Target, the lasso peptide biosynthesis B2 protein from an Emticicia bacterium: MPALRKRLFAEAVCTSAIVKFSLLFMPFNKVSRWLGNRNLQVSETQIPSEKDIYLVETQKALKLCDKYTPWPTECYTQALTAKILLHKRAINSVLYIGFKKGENNHFEGHAWLISQSHVITGHCDFSQYQVHSFFS

Starting binder, a nanobody (VHH): EVQLVESGGGLVQPGGSLRLSCAASDYTSMIIPMGWYRQAPGKGREFVAAIAWSGNTYYADSVKGRFTISRDNSKNTVYLQMNSLRAEDTAVYYCAALSLARGLKEYWGQGTQVTVSS

Co-folded model of the target and the binder:
């Protein structure tokens, strides 16, 4: 338990840095490989019960990464990072991009990641958002 | 750098029609148009219309029944058909989009002037 948490935390820190720099400097078509297929509904295979620990520990690792890293970690960076970490463990997830009317009459975007009916990152009042795109 | 391309503004008489369009200028779909806001002289920017992935549309009360938002999925383009135009529709119309490449930031076009005047 503590060793896995430390390992996933280290992976989350490294991966989030790579994702953040890639979003700033690389062409999006290379970054989009991490997202998967846009707006394609795919049947989710139930994972073996021994992998349930990765859902919980990835969620915790992203919270620790956000708390202890010096760079700001937006919801989109967190969702992408978590998707990559779960993919390494053969765990499927769906990244959602939504929007709502924000304050001062502008759109406010949000990203969240769901796997096995669990919200891995980006938990909020989802009823306020309309889904723009999803990636599976 | 990806840019929004807006077109269709102009001068029109009351009761007339205009069709605005907004497309991302690149081939990667890094900016996804979502809808329209407008700003009349001396006023704050106000919501006009939006379209979700599901096809659901949303309109400000002041334009409902007169304006129709639509999307061409193949061209990453959003359209605003404006019918029965009134003087109070005079404003700069801004396309609003989300940028997937820059951490999910809101992106605005430069705006296109719509003037409804006799």
């Amino acid at each position: 338990m503590p060793a896995l948490r430390k390992r996933l935390f280290a992976e989350a820190v490294c991966t989030s840095a790579i994702v953040k720099f890639s979003l700033l400097f690389m062409p999006f078509n290379k970054v989009s490989r991490w997202l998967g297929n846009r707006n394609l509904q795919v049947s989710e295979t139930q994972i073996p019960s021994e992998k349930d620990i990765y859902l919980v520990e990835t969620q915790k690792a992203l919270k620790l990464c956000d708390k202890y890293t010096p760079w700001p970690t937006e919801c989109y960076t967190q969702a992408l990072t978590a998707k990559i970490l779960l993919h390494k463990r053969a765990i499927n997830s769906v990244l959602y991009i939504g929007f709502k009317k924000g304050e001062n009459n502008h759109f406010e975007g949000h990203a969240w990641l769901i796997s096995q009916s669990h919200v891995i990152t980006g938990h909020c009042d989802f009823s306020q958002y309309q889904v723009h795109s999803f990636f599976s | 750098e990806v840019q929004l391309v807006e077109s269709g503004g102009g001068l029109v008489q009351p009761g007339g029609s205009l069709r605005l369009s907004c497309a991302a200028s690149d081939y990667t779909s890094m900016i996804i148009p979502m809808g329209w806001y407008r700003q009349a002289p001396g006023k704050g920017r106000e919501f006009v219309a939006a379209i979700a992935w599901s096809g659901n549309t949303y309109y400000a009360d002041s334009v409902k029944g007169r304006f129709t938002i639509s999307r061409d999925n193949s061209k990453n383009t959003v359209y605003l058909q404006m019918n029965s135009l009134r003087a109070e529709d005079t404003a700069v119309y801004y396309c609003a989009a989300l940028s997937l490449a820059r951490g999910l930031k809101e992106y605005w076009g430069q705006g296109t002037q719509v003037t409804v005047s006799s």

The site on the target combines helical residues, including F28 and Y76, the loop residue R38, and strands carrying I97, F99, K101, N105 to A111, Q130, H132 and F135. Numbering is sequential along each chain and follows no antibody scheme. All structures and outcomes here are computed predictions, not laboratory measurements.

Each round tests a replacement in the binder against the reference, the best design so far. The starting nanobody is the first reference, and a replacement is kept only where stated.

## Round 1: L100→Y

In CDR3, L100 rests against target I97 and makes a backbone hydrogen bond to target Y76. What does tyrosine do here?

Result: Predicted affinity decreases. The variant has no reliable pose, so contacts cannot explain the loss, though a rigid ring may be hard to accommodate.

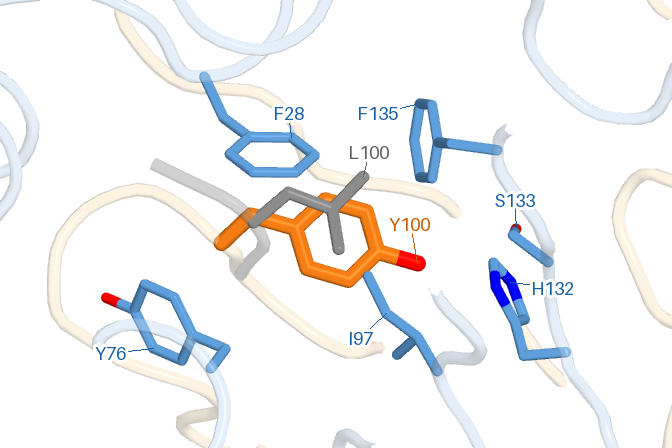
L100→Y, with the old side chain in gray, the new one in orange, and target residues including F28, Y76 and I97 in blue. Only one of the repeated predictions is pictured each time, with dashes for its possible hydrogen bonds; the discussion ignores those that don't recur across predictions.

## Round 2: L104→T

L104 in CDR3 lies against target Y76, I97, G109, H110 and A111. How does the smaller, more polar threonine fare?

Result: The design ranks worse. Its placement is uncertain, but threonine plausibly covers less of this patch than leucine does.

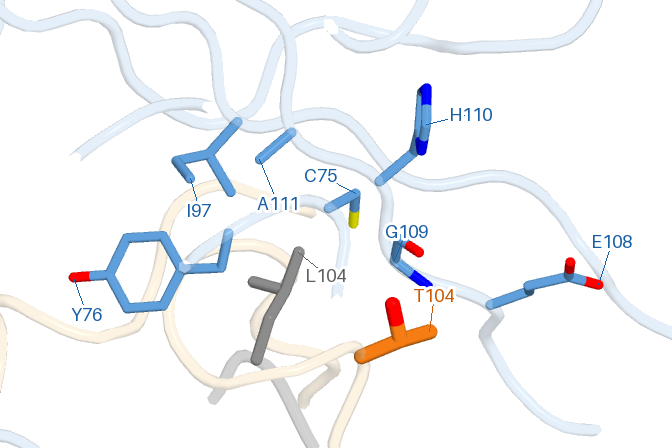
L104→T, with the variant laid onto the earlier pose beside target Y76, I97 and H110.

## Round 3: G103→W

G103 in CDR3 only grazes target Y76. What happens when it becomes tryptophan?

Result: This is a poorer predicted binder, with no dependable pose to inspect. The loop may need glycine's backbone freedom or lack room for a large ring.

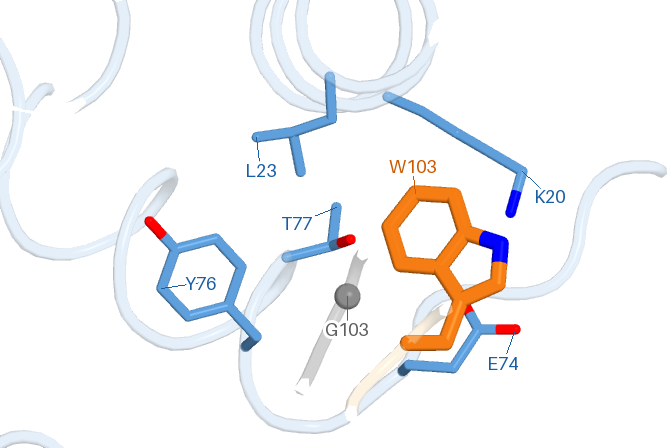
G103→W, shown with target L23, E74 and Y76.

## Round 4: P33→V

P33 in CDR1 makes only faint contact with target H132. How does valine compare?

Result: Predicted affinity increases, and the V33 design becomes the reference. The pose shifts, and V33 sits against target F107. Binder M30, I32 and F47 gain contacts with target R38, F99 and N105, respectively, while binder I32 leaves target R38 and binder M34 leaves target F99 and F107. The benefit may come from valine's nonpolar fit against the ring, from releasing proline's backbone constraint, or both.

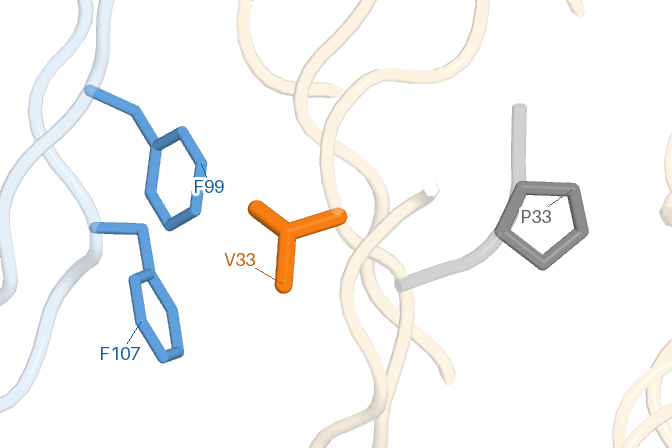
P33→V, with the old binder laid onto the new pose beside target F99 and F107.

## Round 5: M30→S

M30 in CDR1 now touches target F28 and R38. What follows from shortening it to serine?

Result: The variant is predicted to bind better and takes over as the reference. S30 keeps the contact with target F28 but not with R38, which now hydrogen-bonds to the backbone of binder S29. Binder I32 also reaches target I97, and binder N56 hydrogen-bonds to target Q130. A small side chain probably lets the arginine approach the loop's backbone.

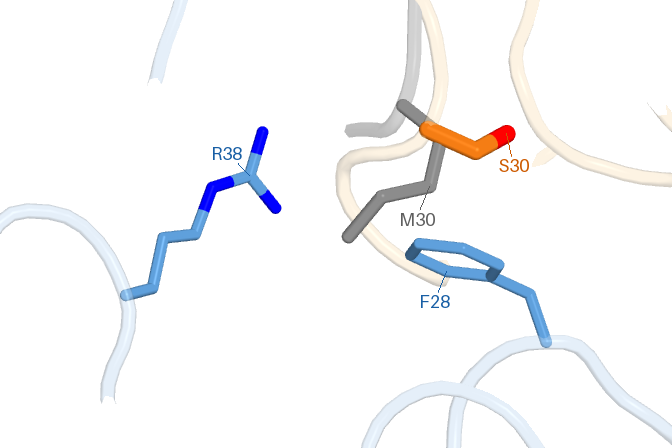
M30→S, shown with target F28 and R38.

## Round 6: S30→V

Binder S30 lies against target F28. What is the effect of a branched, nonpolar valine here?

Result: The design ranks far worse. V30 touches target F28 and R38, as methionine did, and the bond from binder S29 to target R38 disappears. Binder N56 also loses its bond to target Q130, and binder W108 its contact with target H106. Nonpolar bulk at position 30 seems to interfere with the arginine's hydrogen bond.

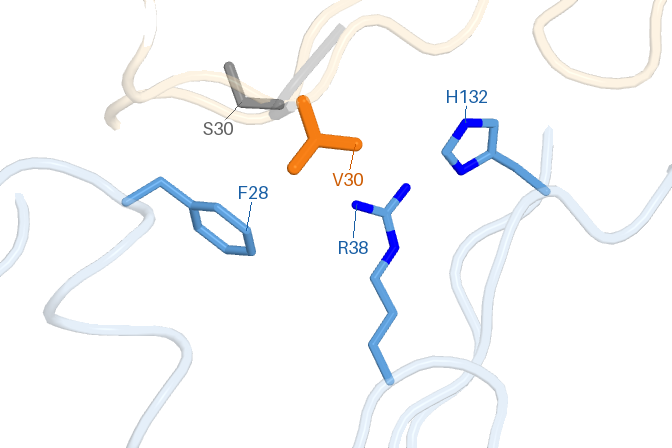
S30→V, shown with target F28, R38 and H132.

## Round 7: L100→Q

In the current reference, binder L100 contacts target F28, Y76 and I97. How does polar glutamine fare among them?

Result: Predicted affinity is about the same, and the reference keeps leucine. Q100 still touches target F28 and Y76 and hydrogen-bonds to the latter, but loses target I97. The new bond may offset the lost nonpolar contact.

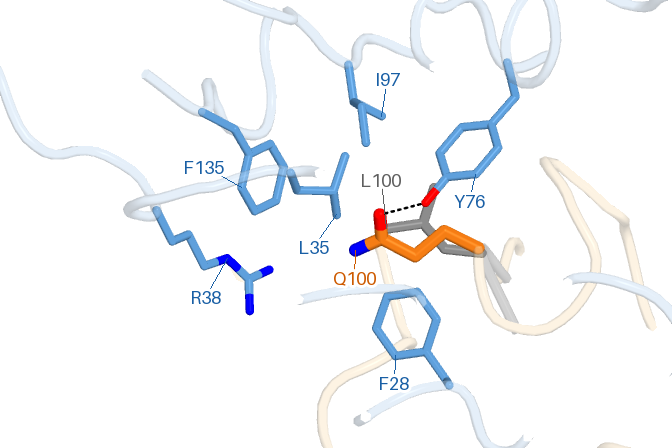
L100→Q, shown with target F28, Y76 and I97.

## Round 8: L100→R

What if the same leucine, set against target F28, Y76 and I97, becomes a positively charged arginine?

Result: The variant is predicted to bind worse. Of those partners, R100 retains only F28, and it lies close to target R38. Among several rearrangements elsewhere, binder S29 loses its bond to that arginine. Repulsion between like charges and reduced packing are the likely costs.

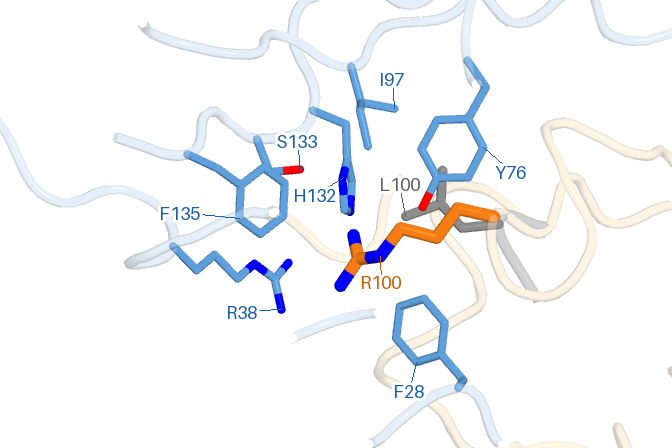
L100→R, shown with target F28, R38, Y76 and I97.

## Round 9: I32→L

I32 in CDR1 nestles against target I97, F99 and H132. What does its isomer leucine do?

Result: Predicted affinity decreases. L32 keeps target F99 and H132 but loses I97. Binder W53 gains target F99, while the links from binder N56, L100 and R102 to target Q130, Y76 and L24, respectively, drop away. With size unchanged, the position of the branch probably matters.

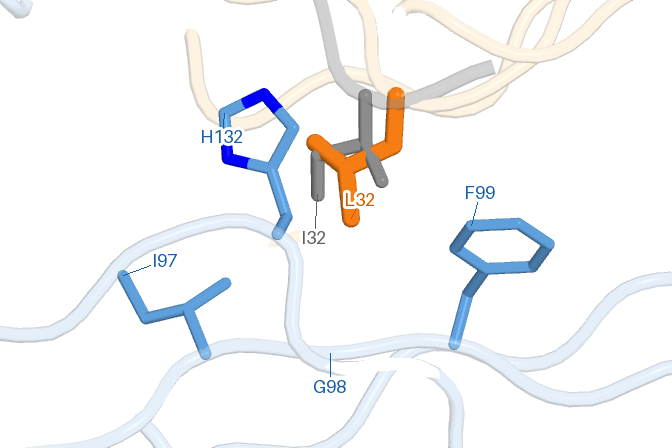
I32→L, shown with target I97, F99 and H132.

## Round 10: V33→L

Binder V33 leans on target F107. How does the longer leucine compare?

Result: It makes a poorer predicted binder. L33 reaches target F99 as well as F107, but binder N56 loses its bond to target Q130, and binder Y37 switches its hydrogen bond from the backbone of target N105 to that of F107. The extra bulk may nudge its neighbors out of place.

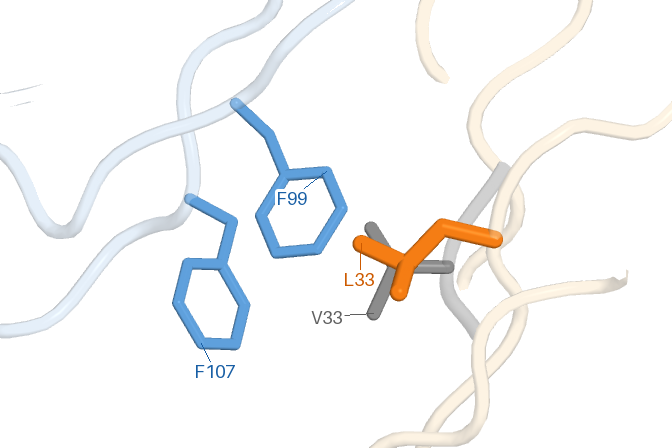
V33→L, shown with target F99 and F107.

## Round 11: L98→D

L98 in CDR3 also contacts target F107. What happens with aspartate in its place?

Result: Predicted affinity decreases sharply. No trustworthy pose emerges, but burying a negative charge against a phenylalanine ring would be expected to be costly.

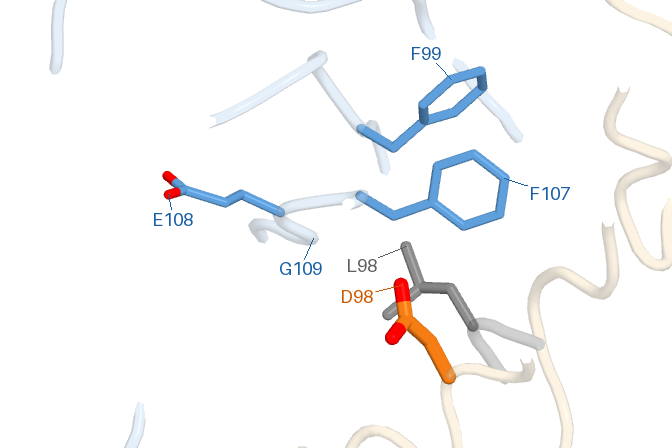
L98→D, shown with target F99, F107 and E108.

## Round 12: L104→Y

Binder L104 now touches target Y76, G109 and H110. What does tyrosine's larger, hydroxyl-bearing side chain do here?

Result: The variant ranks worse. Y104 keeps those contacts, adds target C75, and hydrogen-bonds to the backbone of target G98 and H110. The framework gains contacts too, but binder S29, S30 and I32 lose target R38, F28 and I97, respectively. The local gains appear to come at the expense of CDR1.

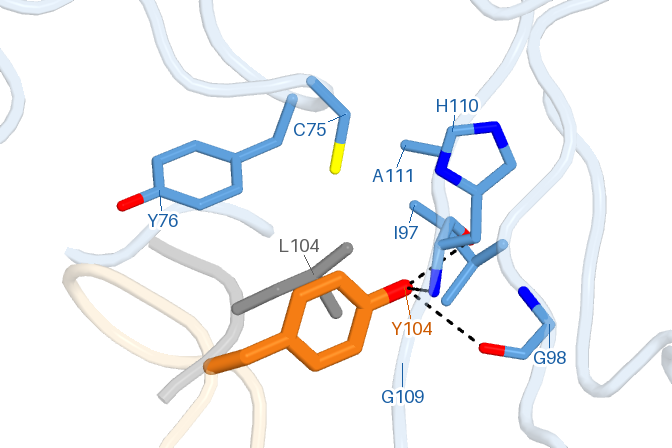
L104→Y, shown with target C75, Y76, G98 and H110.

## Round 13: V33→I

Isoleucine branches next to the backbone, as valine does, and has one more carbon. How does it fare in place of binder V33, against target F107?

Result: The design is predicted to bind worse. I33 adds a contact with target F99, and no other contact changes. The contacts do not explain the loss, though both larger residues tried here point to a size limit.

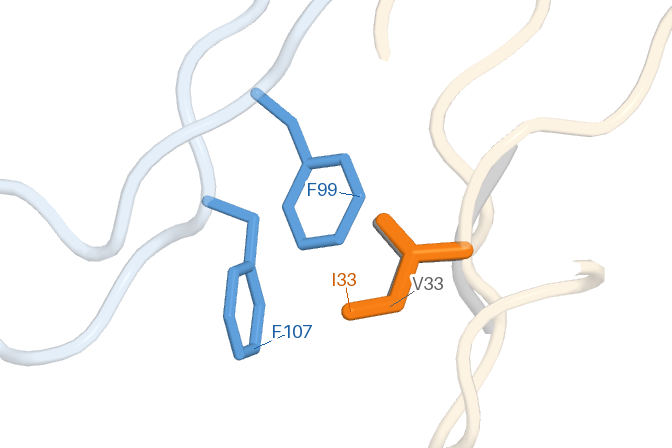
V33→I, shown with target F99 and F107.

## Round 14: L98→I

What follows when binder L98, resting on target F107, becomes the similarly nonpolar isoleucine?

Result: This is a far poorer predicted binder. I98 still touches target F107, and only the bond from binder N56 to target Q130 is lost, which hardly explains so large a drop. Taken with the aspartate result, this suggests that the position needs leucine's shape and that nonpolar character alone is insufficient.

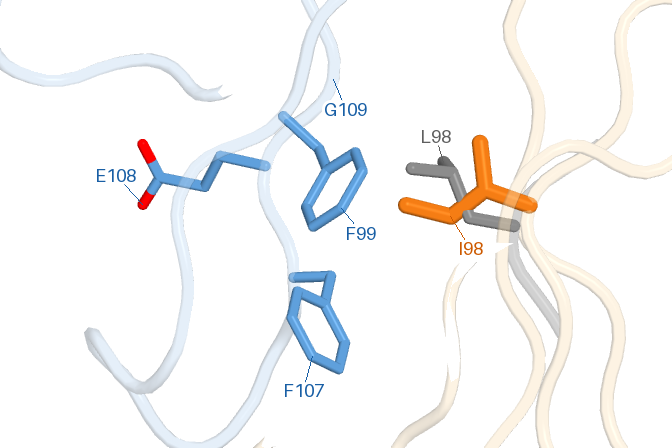
L98→I, shown with target F99, F107 and G109.

## Round 15: A101→M

A101 in CDR3 just brushes target L23 and F28. What is the effect of extending it to methionine?

Result: Predicted affinity decreases. M101 makes fuller contact with target F28, while binder N56 loses its bond to target Q130. The longer side chain may alter how the whole binder sits.

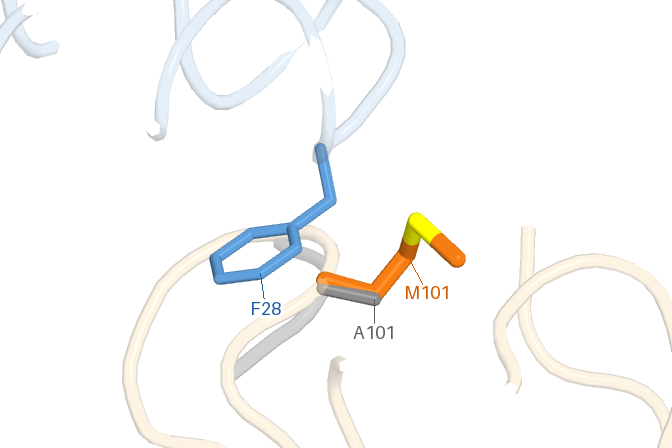
A101→M, shown with target F28.

## Round 16: L100→M

Binder L100 contacts target F28, Y76 and I97. How does unbranched methionine compare?

Result: The design ranks better and becomes the reference. M100 keeps those partners, reaches target H132 and F135, and makes a backbone hydrogen bond to target Y76. Binder L104 also regains target I97. A flexible, nonpolar chain probably fits this largely aromatic patch more fully than leucine, without tyrosine's bulk, glutamine's polarity or arginine's charge.

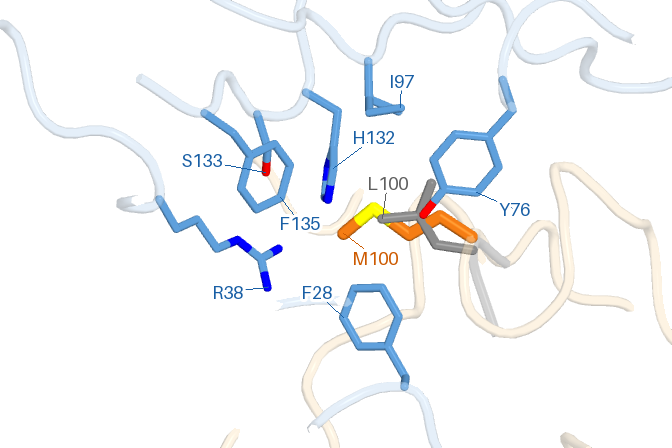
L100→M, shown with target F28, Y76, I97, H132 and F135.

## Round 17: Y58→E

Y58 in CDR2 lies against target F107 and hydrogen-bonds to target Q130. What does negatively charged glutamate do here?

Result: The variant is predicted to bind worse. E58 gives up both interactions and forms a salt bridge with target K101, while binder E106 gains packing against target H106. The ion pair probably does not repay the lost aromatic contact and hydrogen bond.

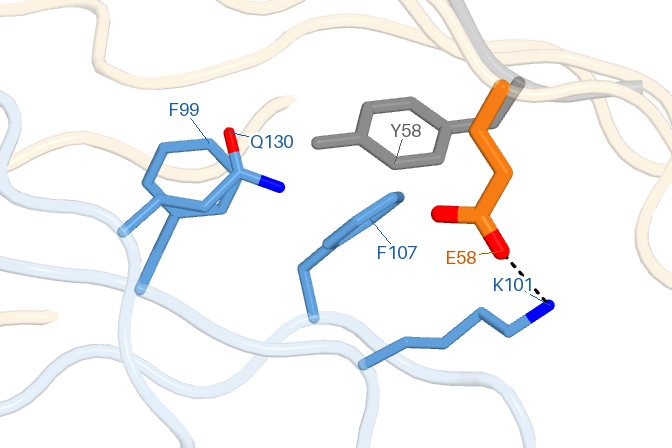
Y58→E, shown with target K101, F107 and Q130.

## The final design

The best design is the reference from round 16, carrying M30→S + P33→V + L100→M. It ranks far better than the starting nanobody, and its interface is predicted with confidence.

Final sequence: EVQLVESGGGLVQPGGSLRLSCAASDYTSSIIVMGWYRQAPGKGREFVAAIAWSGNTYYADSVKGRFTISRDNSKNTVYLQMNSLRAEDTAVYYCAALSMARGLKEYWGQGTQVTVSS

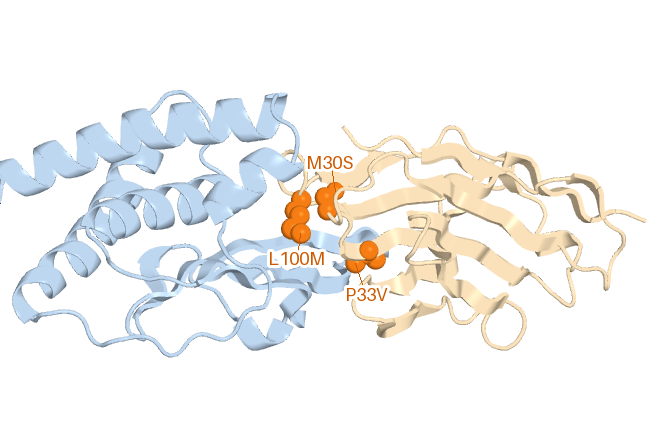
The whole final complex, with the target in pale blue, the binder in pale orange, and the side chains from M30→S + P33→V + L100→M as orange spheres.

## What this target wants

The predictions favor closely fitted, largely nonpolar side chains around target F107, supplied by binder V33, F47, A50, Y58 and L98. Among the residues tried, they prefer valine at 33, tyrosine at 58 and especially leucine at 98. Nearby, isoleucine suits binder position 32, against target F99 and H132.

In CDR3, they favor flexible methionine at 100, spanning target F28, Y76, I97, H132 and F135, with leucine at 104 and small residues at 101 and 103. In CDR1, they favor a small serine at 30, which appears to leave target R38 free to bond with the backbone of binder S29. Further hydrogen bonds complete the modelled interface: binder S54, N56 and Y58 to target Q130, binder Y37 and E106 to target N105 and H106, respectively, and binder R102 to the target backbone from L24 to M26.

The predictions disfavor positive charge near target R38, acidic replacements for residues covering target F107, and extra bulk at binder positions 30, 33, 101, 103 and 104. Even exchanging leucine and isoleucine can lower predicted affinity, and a new contact has to be weighed against what the rest of the interface loses.